# Mutating a nanobody against a cold-shock protein

The target was a cold-shock protein from Alphaproteobacteria.

Target sequence: MATGTVKWFNATKGFGFIQPDTGGKDVFVHISAVERAGLSTLNEGAKVSYEEQENRGKTSAENLRVG

Starting nanobody: QVQLVESGGGLVQPGGSLRLSCVASGFTSEDTWYIAYGWFRQAPGKEREGLSRIFVDLGGYTSYSDSVKGRFTISRDNAKNTVYLQMNSLKPEDTAVYYCARIDILESDSSYYEYWGQGTQVTVSS

Folding the sequences together gives this model.
Amino acid sequence: MATGTVKWFNATKGFGFIQPDTGGKDVFVHISAVERAGLSTLNEGAKVSYEEQENRGKTSAENLRVG
Amino acid sequence: QVQLVESGGGLVQPGGSLRLSCVASGFTSEDTWYIAYGWFRQAPGKEREGLSRIFVDLGGYTSYSDSVKGRFTISRDNAKNTVYLQMNSLKPEDTAVYYCARIDILESDSSYYEYWGQGTQVTVSS
Repeated sequence: MATGTVKWFNATKGFGFIQPDTGGKDVFVHISAVERAGLSTLNEGAKVSYEEQENRGKTSAENLRVG
Repeated sequence: QVQLVESGGGLVQPGGSLRLSCVASGFTSEDTWYIAYGWFRQAPGKEREGLSRIFVDLGGYTSYSDSVKGRFTISRDNAKNTVYLQMNSLKPEDTAVYYCARIDILESDSSYYEYWGQGTQVTVSS
């Protein structure tokens, strides 16, 4: 379980990025993960918790929770 | 060097069907985290409208605008680097230039690049 801050999210393009609290590379978040959390979008600056999924060295956010 | 080429447009009667194709060439996946394709359209005097999007990764997630949901289907053939838009139950208001777009989502600085095809005309008229 990781925590971070939404850097930006574009619901029309269907993705955005979270900046981890621990620093390092931003984490990709797809709109499907946002929808599964019961949300329509993510607001810039929102605090989130999430699980990191790694695929080919690329990290994406899943099991999002705002707050 | 990178290129998206749309085809399959033309003149069709109301209620008819067309299948658009978008062939991607010259792209590599080595520097790209995620790839998404989309179909857009623009009628004269109107703003460009997003219709559908498919992600290459993420289990092939698809989405549709309310204006085409249930009538249009996006799909992809990985082996041919080709994205399709199956358009059914076409209406005169579907008349537009249809564009294929690709977004390459990069790891560094949370950036992305957008690439666009030249467009293909679809005309729905009796």

All structures were computed, so every effect on binding is a prediction rather than a measurement.

## Mutant 1

W33->E + I105->K weakened the modelled interaction relative to the starting nanobody, the first template. Binder W33 in CDR1 had rested on target K58 and T59, and binder I105 in CDR3 on target F15, F17 and F28. The mutant could not be placed reliably. A charge probably suited those phenylalanines poorly, although neither mutation was tested alone.

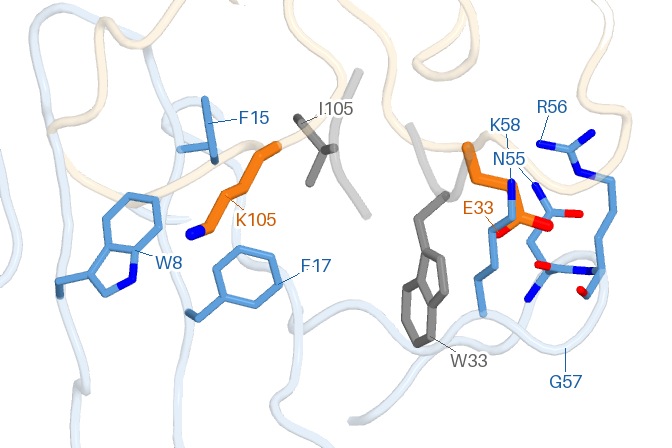
W33->E + I105->K overlaid on the template's pose near target F15, F17 and K58, with old side chains gray, new ones orange and target residues blue. In every panel, a dashed line is a polar contact in that particular model; the text goes by what most predictions agree on, which may be fewer bonds.

## Mutant 2

With W33->E + I103->W, the modelled interaction was about the same, and the template stayed. Binder E33 lost the tryptophan's packing but kept its backbone hydrogen bond to target K58. Binder W103, like isoleucine, lay against target K13 and F15. This tolerance of E33 suggested that K105 had been the main problem in mutant 1.

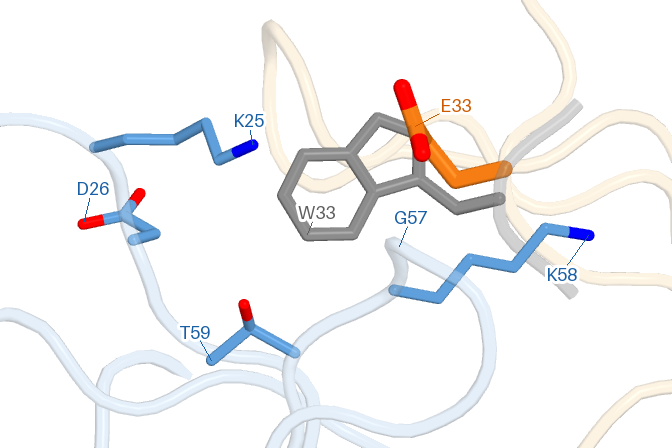
W33->E beside target K58 and T59.

## Mutant 3

I105->V left the modelled interaction essentially unchanged and was not kept. The shorter valine no longer reached target F28 but still touched F15 and F17, which apparently preserved enough hydrophobic contact.

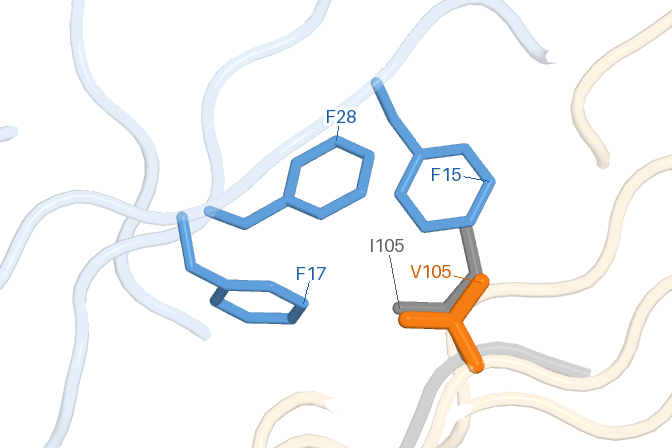
I105->V with target F15, F17 and F28.

## Mutant 4

The modelled interaction got weaker with F55->R + L58->V. In the template's CDR2, F55 had touched target H30, and binder L58 had touched target F28 and H30. No dependable complex emerged. Either the new charge or the smaller side chain could have disrupted packing on these rings.

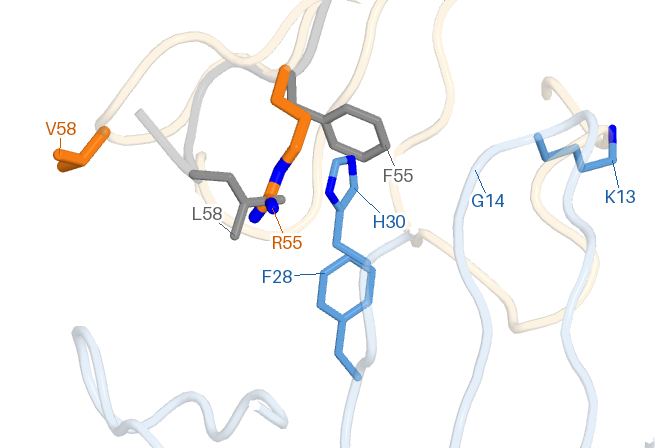
F55->R + L58->V overlaid on the template's pose near target F28 and H30.

## Mutant 5

Y61->S + S110->Q gave a weaker modelled interaction. Binder Y61 had covered target H30, I31 and S32 and hydrogen-bonded to E35. Binder S110 had sat against target F17 and D26, hydrogen-bonding to K7 and D26. With two sites changed and the new pose uncertain, the cause was unresolved.

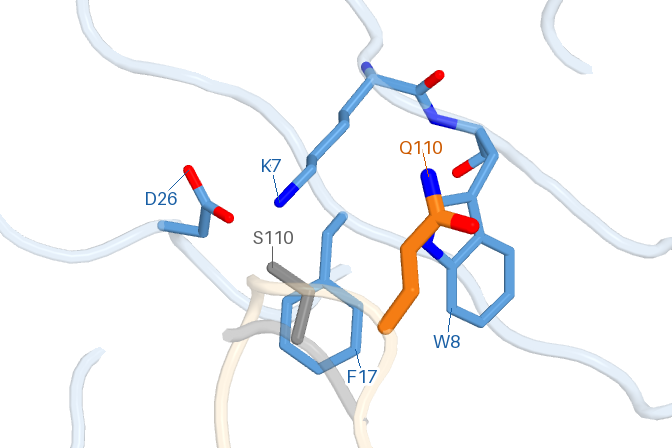
S110->Q overlaid on the template's pose near target K7, F17 and D26.

## Mutant 6

After Y34->V + Y112->E, the modelled interaction was weaker. Binder Y34 had contacted target F28, while binder Y112 had nestled among target W8, K13 and F15. A carboxylate would plausibly replace that ring poorly, but there was no reliable pose to confirm this.

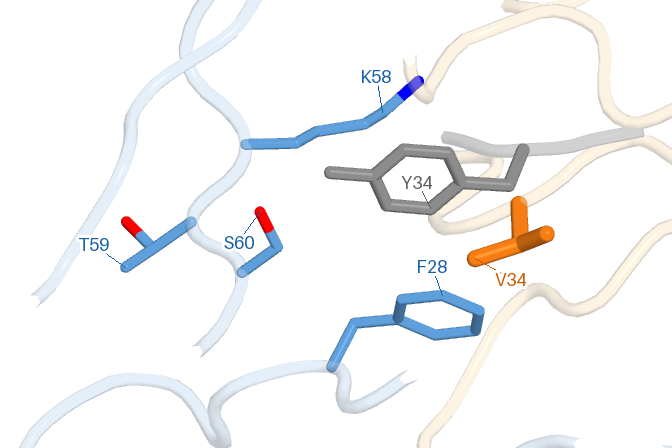
Y34->V near target F28, K58 and T59.

## Mutant 7

T32->Q + W33->E made little difference to the modelled interaction and was set aside. Binder Q32 lost the threonine's backbone hydrogen bond to target K58 and merely grazed K25 and K58. Binder E33 again kept only its backbone bond. Neither original side chain seemed essential.

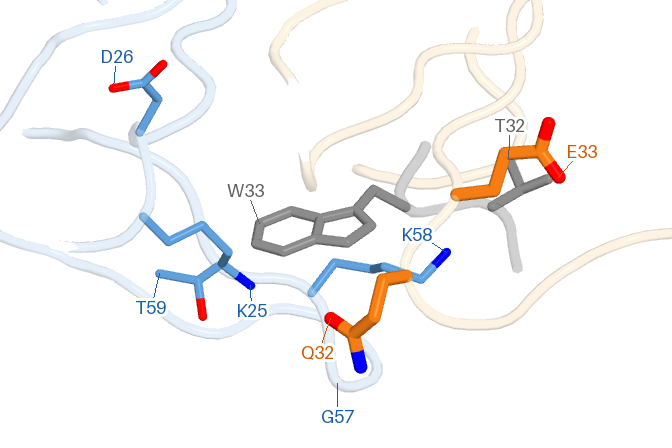
T32->Q + W33->E near target K25, K58 and T59.

## Mutant 8

S110->I alone weakened the modelled interaction. Isoleucine lacked the hydroxyl available for hydrogen bonds to target K7 and D26, and added branched bulk. The pose was uncertain, but this result and mutant 5 were both consistent with a site suited to a small polar residue.

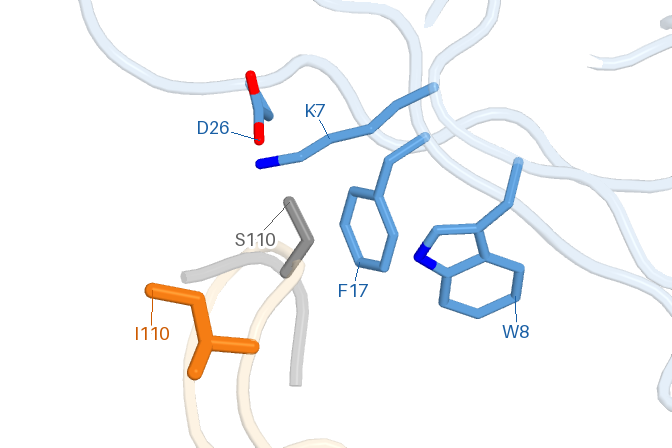
S110->I with target K7, W8, F17 and D26.

## Mutant 9

The modelled interaction held roughly steady with Y34->V + Y61->K, so the template remained. Binder V34 made no lasting contact, and binder K61 touched target S32 while approaching the like charge of target R36. New contacts, including binder I35 against target F15, may have compensated. The result pointed toward Y112->E as the likelier liability in mutant 6.

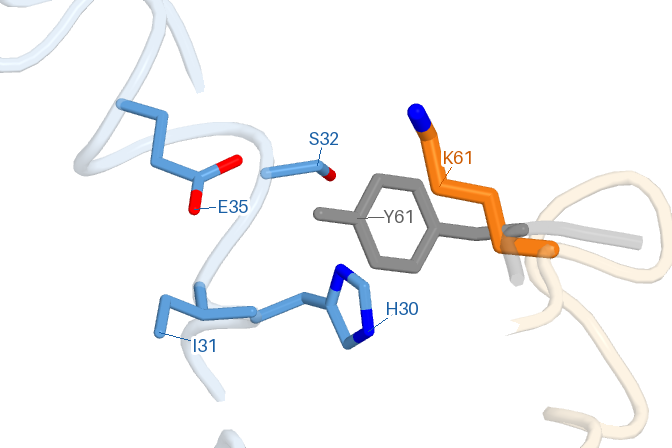
Y61->K beside target H30, I31, S32 and E35.

## Mutant 10

W33->D + Y61->H roughly matched the template's modelled interaction and was not adopted. Binder D33 kept the backbone bond to target K58. Binder H61 stayed against target H30 and S32 without bonding to E35, suggesting that this hydrogen bond was dispensable.

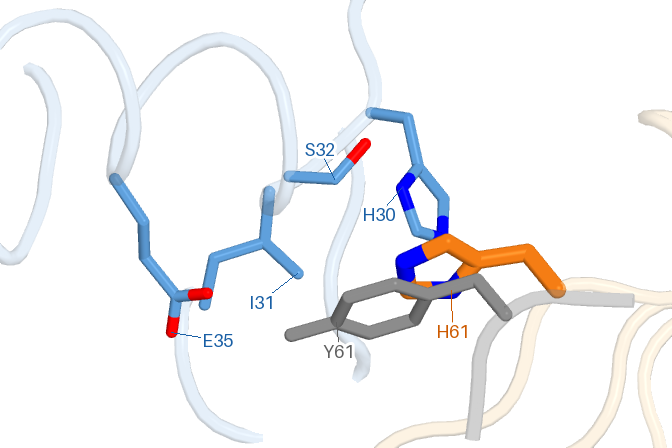
Y61->H beside target H30, I31, S32 and E35.

## Mutant 11

E107->L strengthened the modelled interaction, and this mutant became the template. The CDR3 glutamate had formed a salt bridge with target K25, whereas leucine settled against target F17, F28 and K58. Covering aromatic surface was probably worth more than an ion pair that had to compete with water.

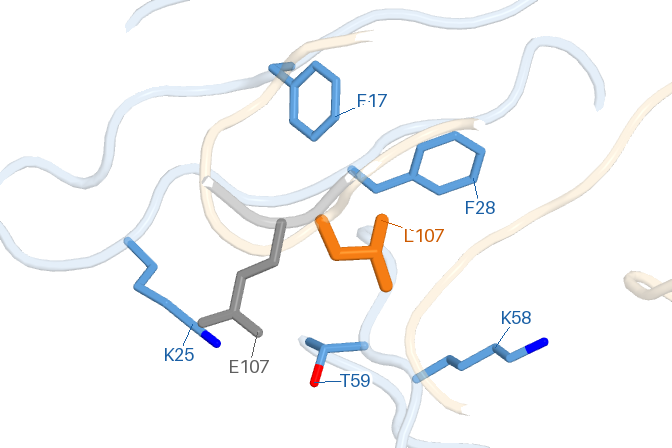
E107->L with target F17, K25, F28 and K58.

## Mutant 12

F55->L + L58->M made the modelled interaction much weaker than the new template's. The original pair had packed against target H30 and F28, and the mutant found no convincing pose. Both replacements were hydrophobic, so shape or aromatic character apparently mattered too.

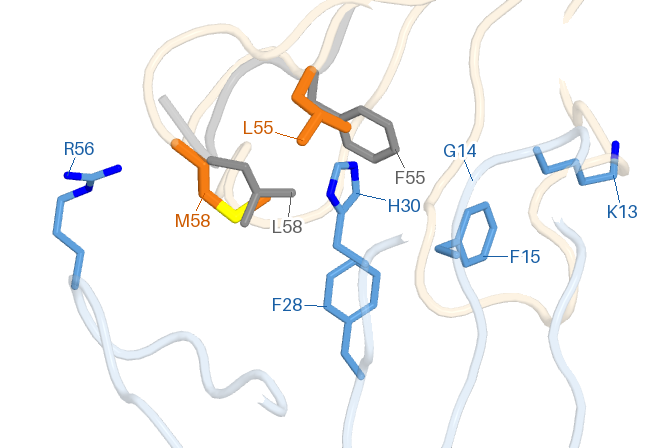
F55->L + L58->M overlaid on the template's pose near target F15, F28 and H30.

## Mutant 13

With L58->F, the modelled interaction became much weaker. Leucine had fitted against target F28 and H30. The larger, stiffer ring may not have been accommodated in this template's CDR2, though no trustworthy structure showed why.

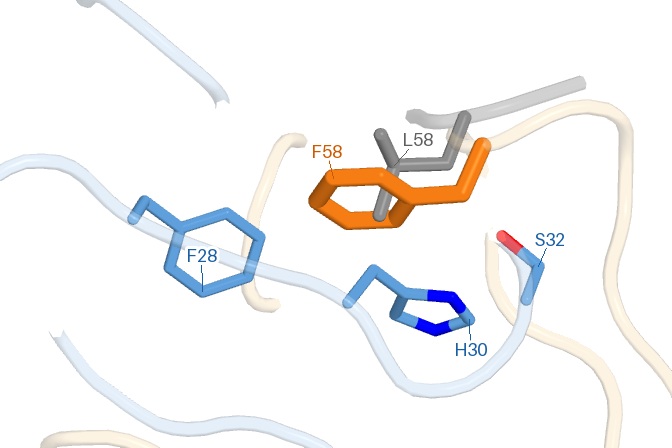
L58->F near target F28, H30 and S32.

## Mutant 14

E114->D sharply weakened the modelled interaction. Binder E114 in CDR3 had formed a salt bridge with target K13. Aspartate kept the charge but was one methylene shorter, so reach was a plausible explanation, although the mutant's placement was uncertain.

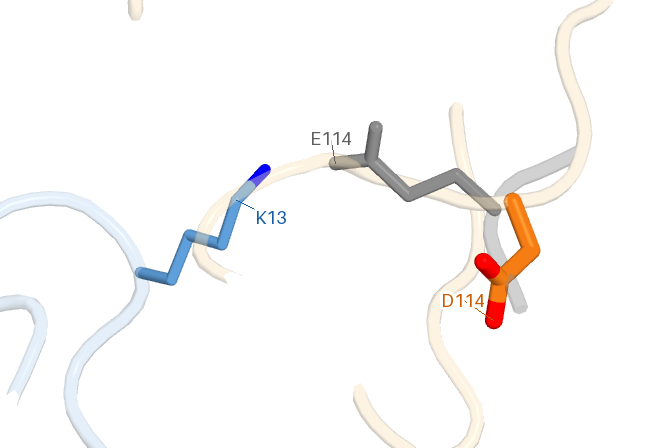
E114->D overlaid on the template's pose near target K13.

## Mutant 15

R53->D produced a far weaker modelled interaction. Binder R53 in CDR2 had lain against target K13 despite their like charges, and the aspartate mutant could not be positioned reliably. An opposite charge apparently could not substitute for arginine's length and packing.

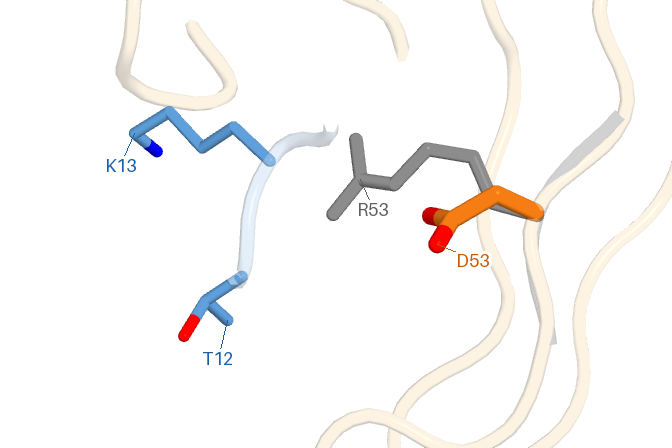
R53->D overlaid on the template's pose near target T12 and K13.

## Mutant 16

F55->W + L58->F made the modelled interaction much stronger, and both mutations entered the template. Where binder F55 had touched only target H30, W55 spread across target G14, F15, F28 and H30 and hydrogen-bonded to H30. Binder F58 kept the contacts with target F28 and H30 and added S60.

This mutant differed from mutant 13 only by W55, so the tryptophan accounted for that reversal, probably through its broad ring and NH donor. Whether F58 helped alongside it was not established.

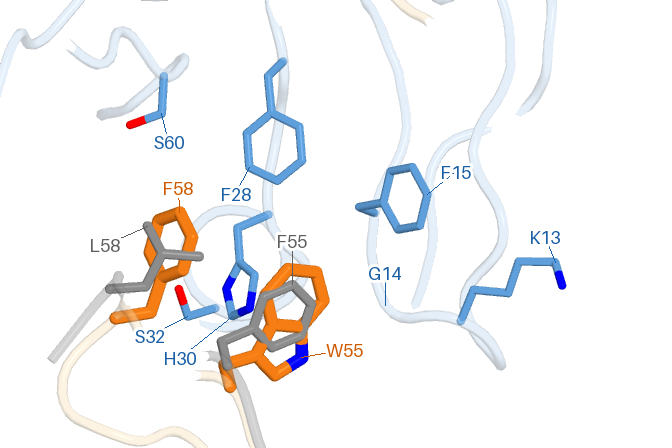
F55->W + L58->F with target G14, F15, F28, H30 and S60.

## Mutant 17

The modelled interaction grew stronger with L106->D + L107->I, and both were carried forward. Binder position 106 had no stable target contact before or after, and I107 touched target F28 and K58, as leucine did in the template. Binder S110 regained a hydrogen bond to target D26 that mutant 16 had lost. Contacts at the mutated positions did not explain the gain.

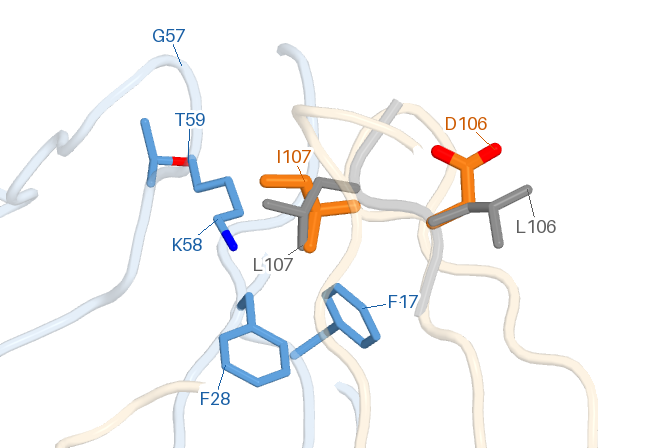
L106->D + L107->I near target F17, F28 and K58.

## Mutant 18

D31->N + F58->M left the modelled interaction about level and was not retained. Binder residue 31 only brushed target R56 and K58 in either form. Binder M58 kept contact with target H30 but lost F28, suggesting that a ring at 58 was optional beside W55.

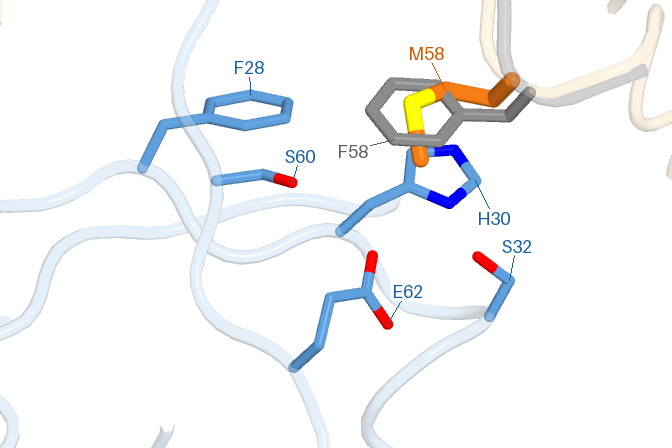
F58->M near target F28, H30 and S60.

## Mutant 19

Y34->A + Y61->F weakened the modelled interaction. Binder Y34 had packed against target F28 and K58 and hydrogen-bonded to the T59 backbone, and alanine did none of this. Binder F61 kept the tyrosine's packing but lost its bond to target E35.

Binder I107 also lost its packing, and binder D57 its salt bridge to target K58, although binder W33 gained contacts. Y34 may have come to support its neighbours in this template, but the two mutations were not separated.

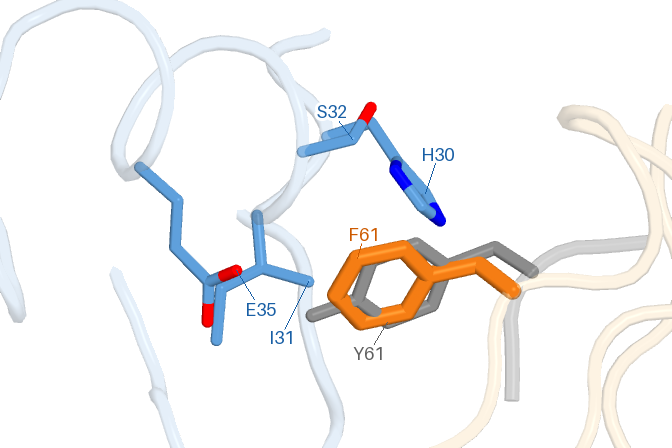
Y61->F beside target H30, I31, S32 and E35.

## What the predictions favored

The best design was mutant 17, which carried F55->W + L58->F + L106->D + E107->I relative to the start. Its interface was predicted with confidence, and its modelled interaction was much stronger than the starting nanobody's.

Final sequence: QVQLVESGGGLVQPGGSLRLSCVASGFTSEDTWYIAYGWFRQAPGKEREGLSRIWVDFGGYTSYSDSVKGRFTISRDNAKNTVYLQMNSLKPEDTAVYYCARIDIDISDSSYYEYWGQGTQVTVSS

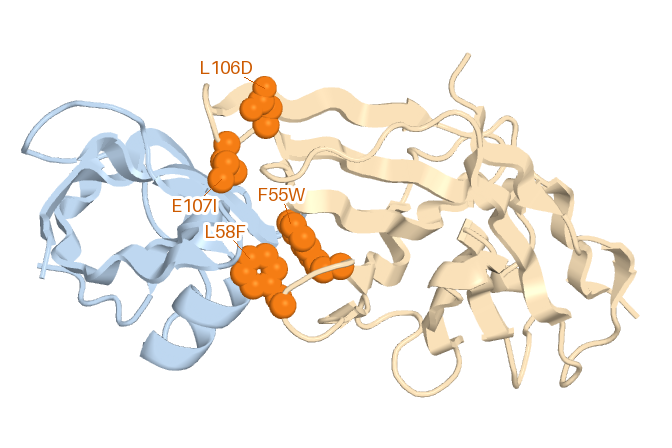
The final complex, with the target pale blue, the binder pale orange and side chains differing from the start as orange spheres.

The predictions chiefly favored covering the target's aromatic surface of F15, F17, F28 and H30. On the binder, this meant tryptophan at 55, phenylalanine or methionine beside it at 58, and aliphatic residues at 105 and 107. Around that core they favored a long arginine at 53 and glutamate at 114 against target K13, and a small serine at 110 near target D26. Paired mutations also suggested keeping binder Y112 and, in the final setting, Y34. Binder positions 31 to 33, 61 and 103 tolerated some substitutions.

The changes to avoid, according to the predictions, were aspartate at binder position 53 or 114, bulk at 110, and phenylalanine at 58 without W55. Less certainly, they also disfavored losing the ring at 55 or placing a charge at 105 or 112, against the target's aromatic surface.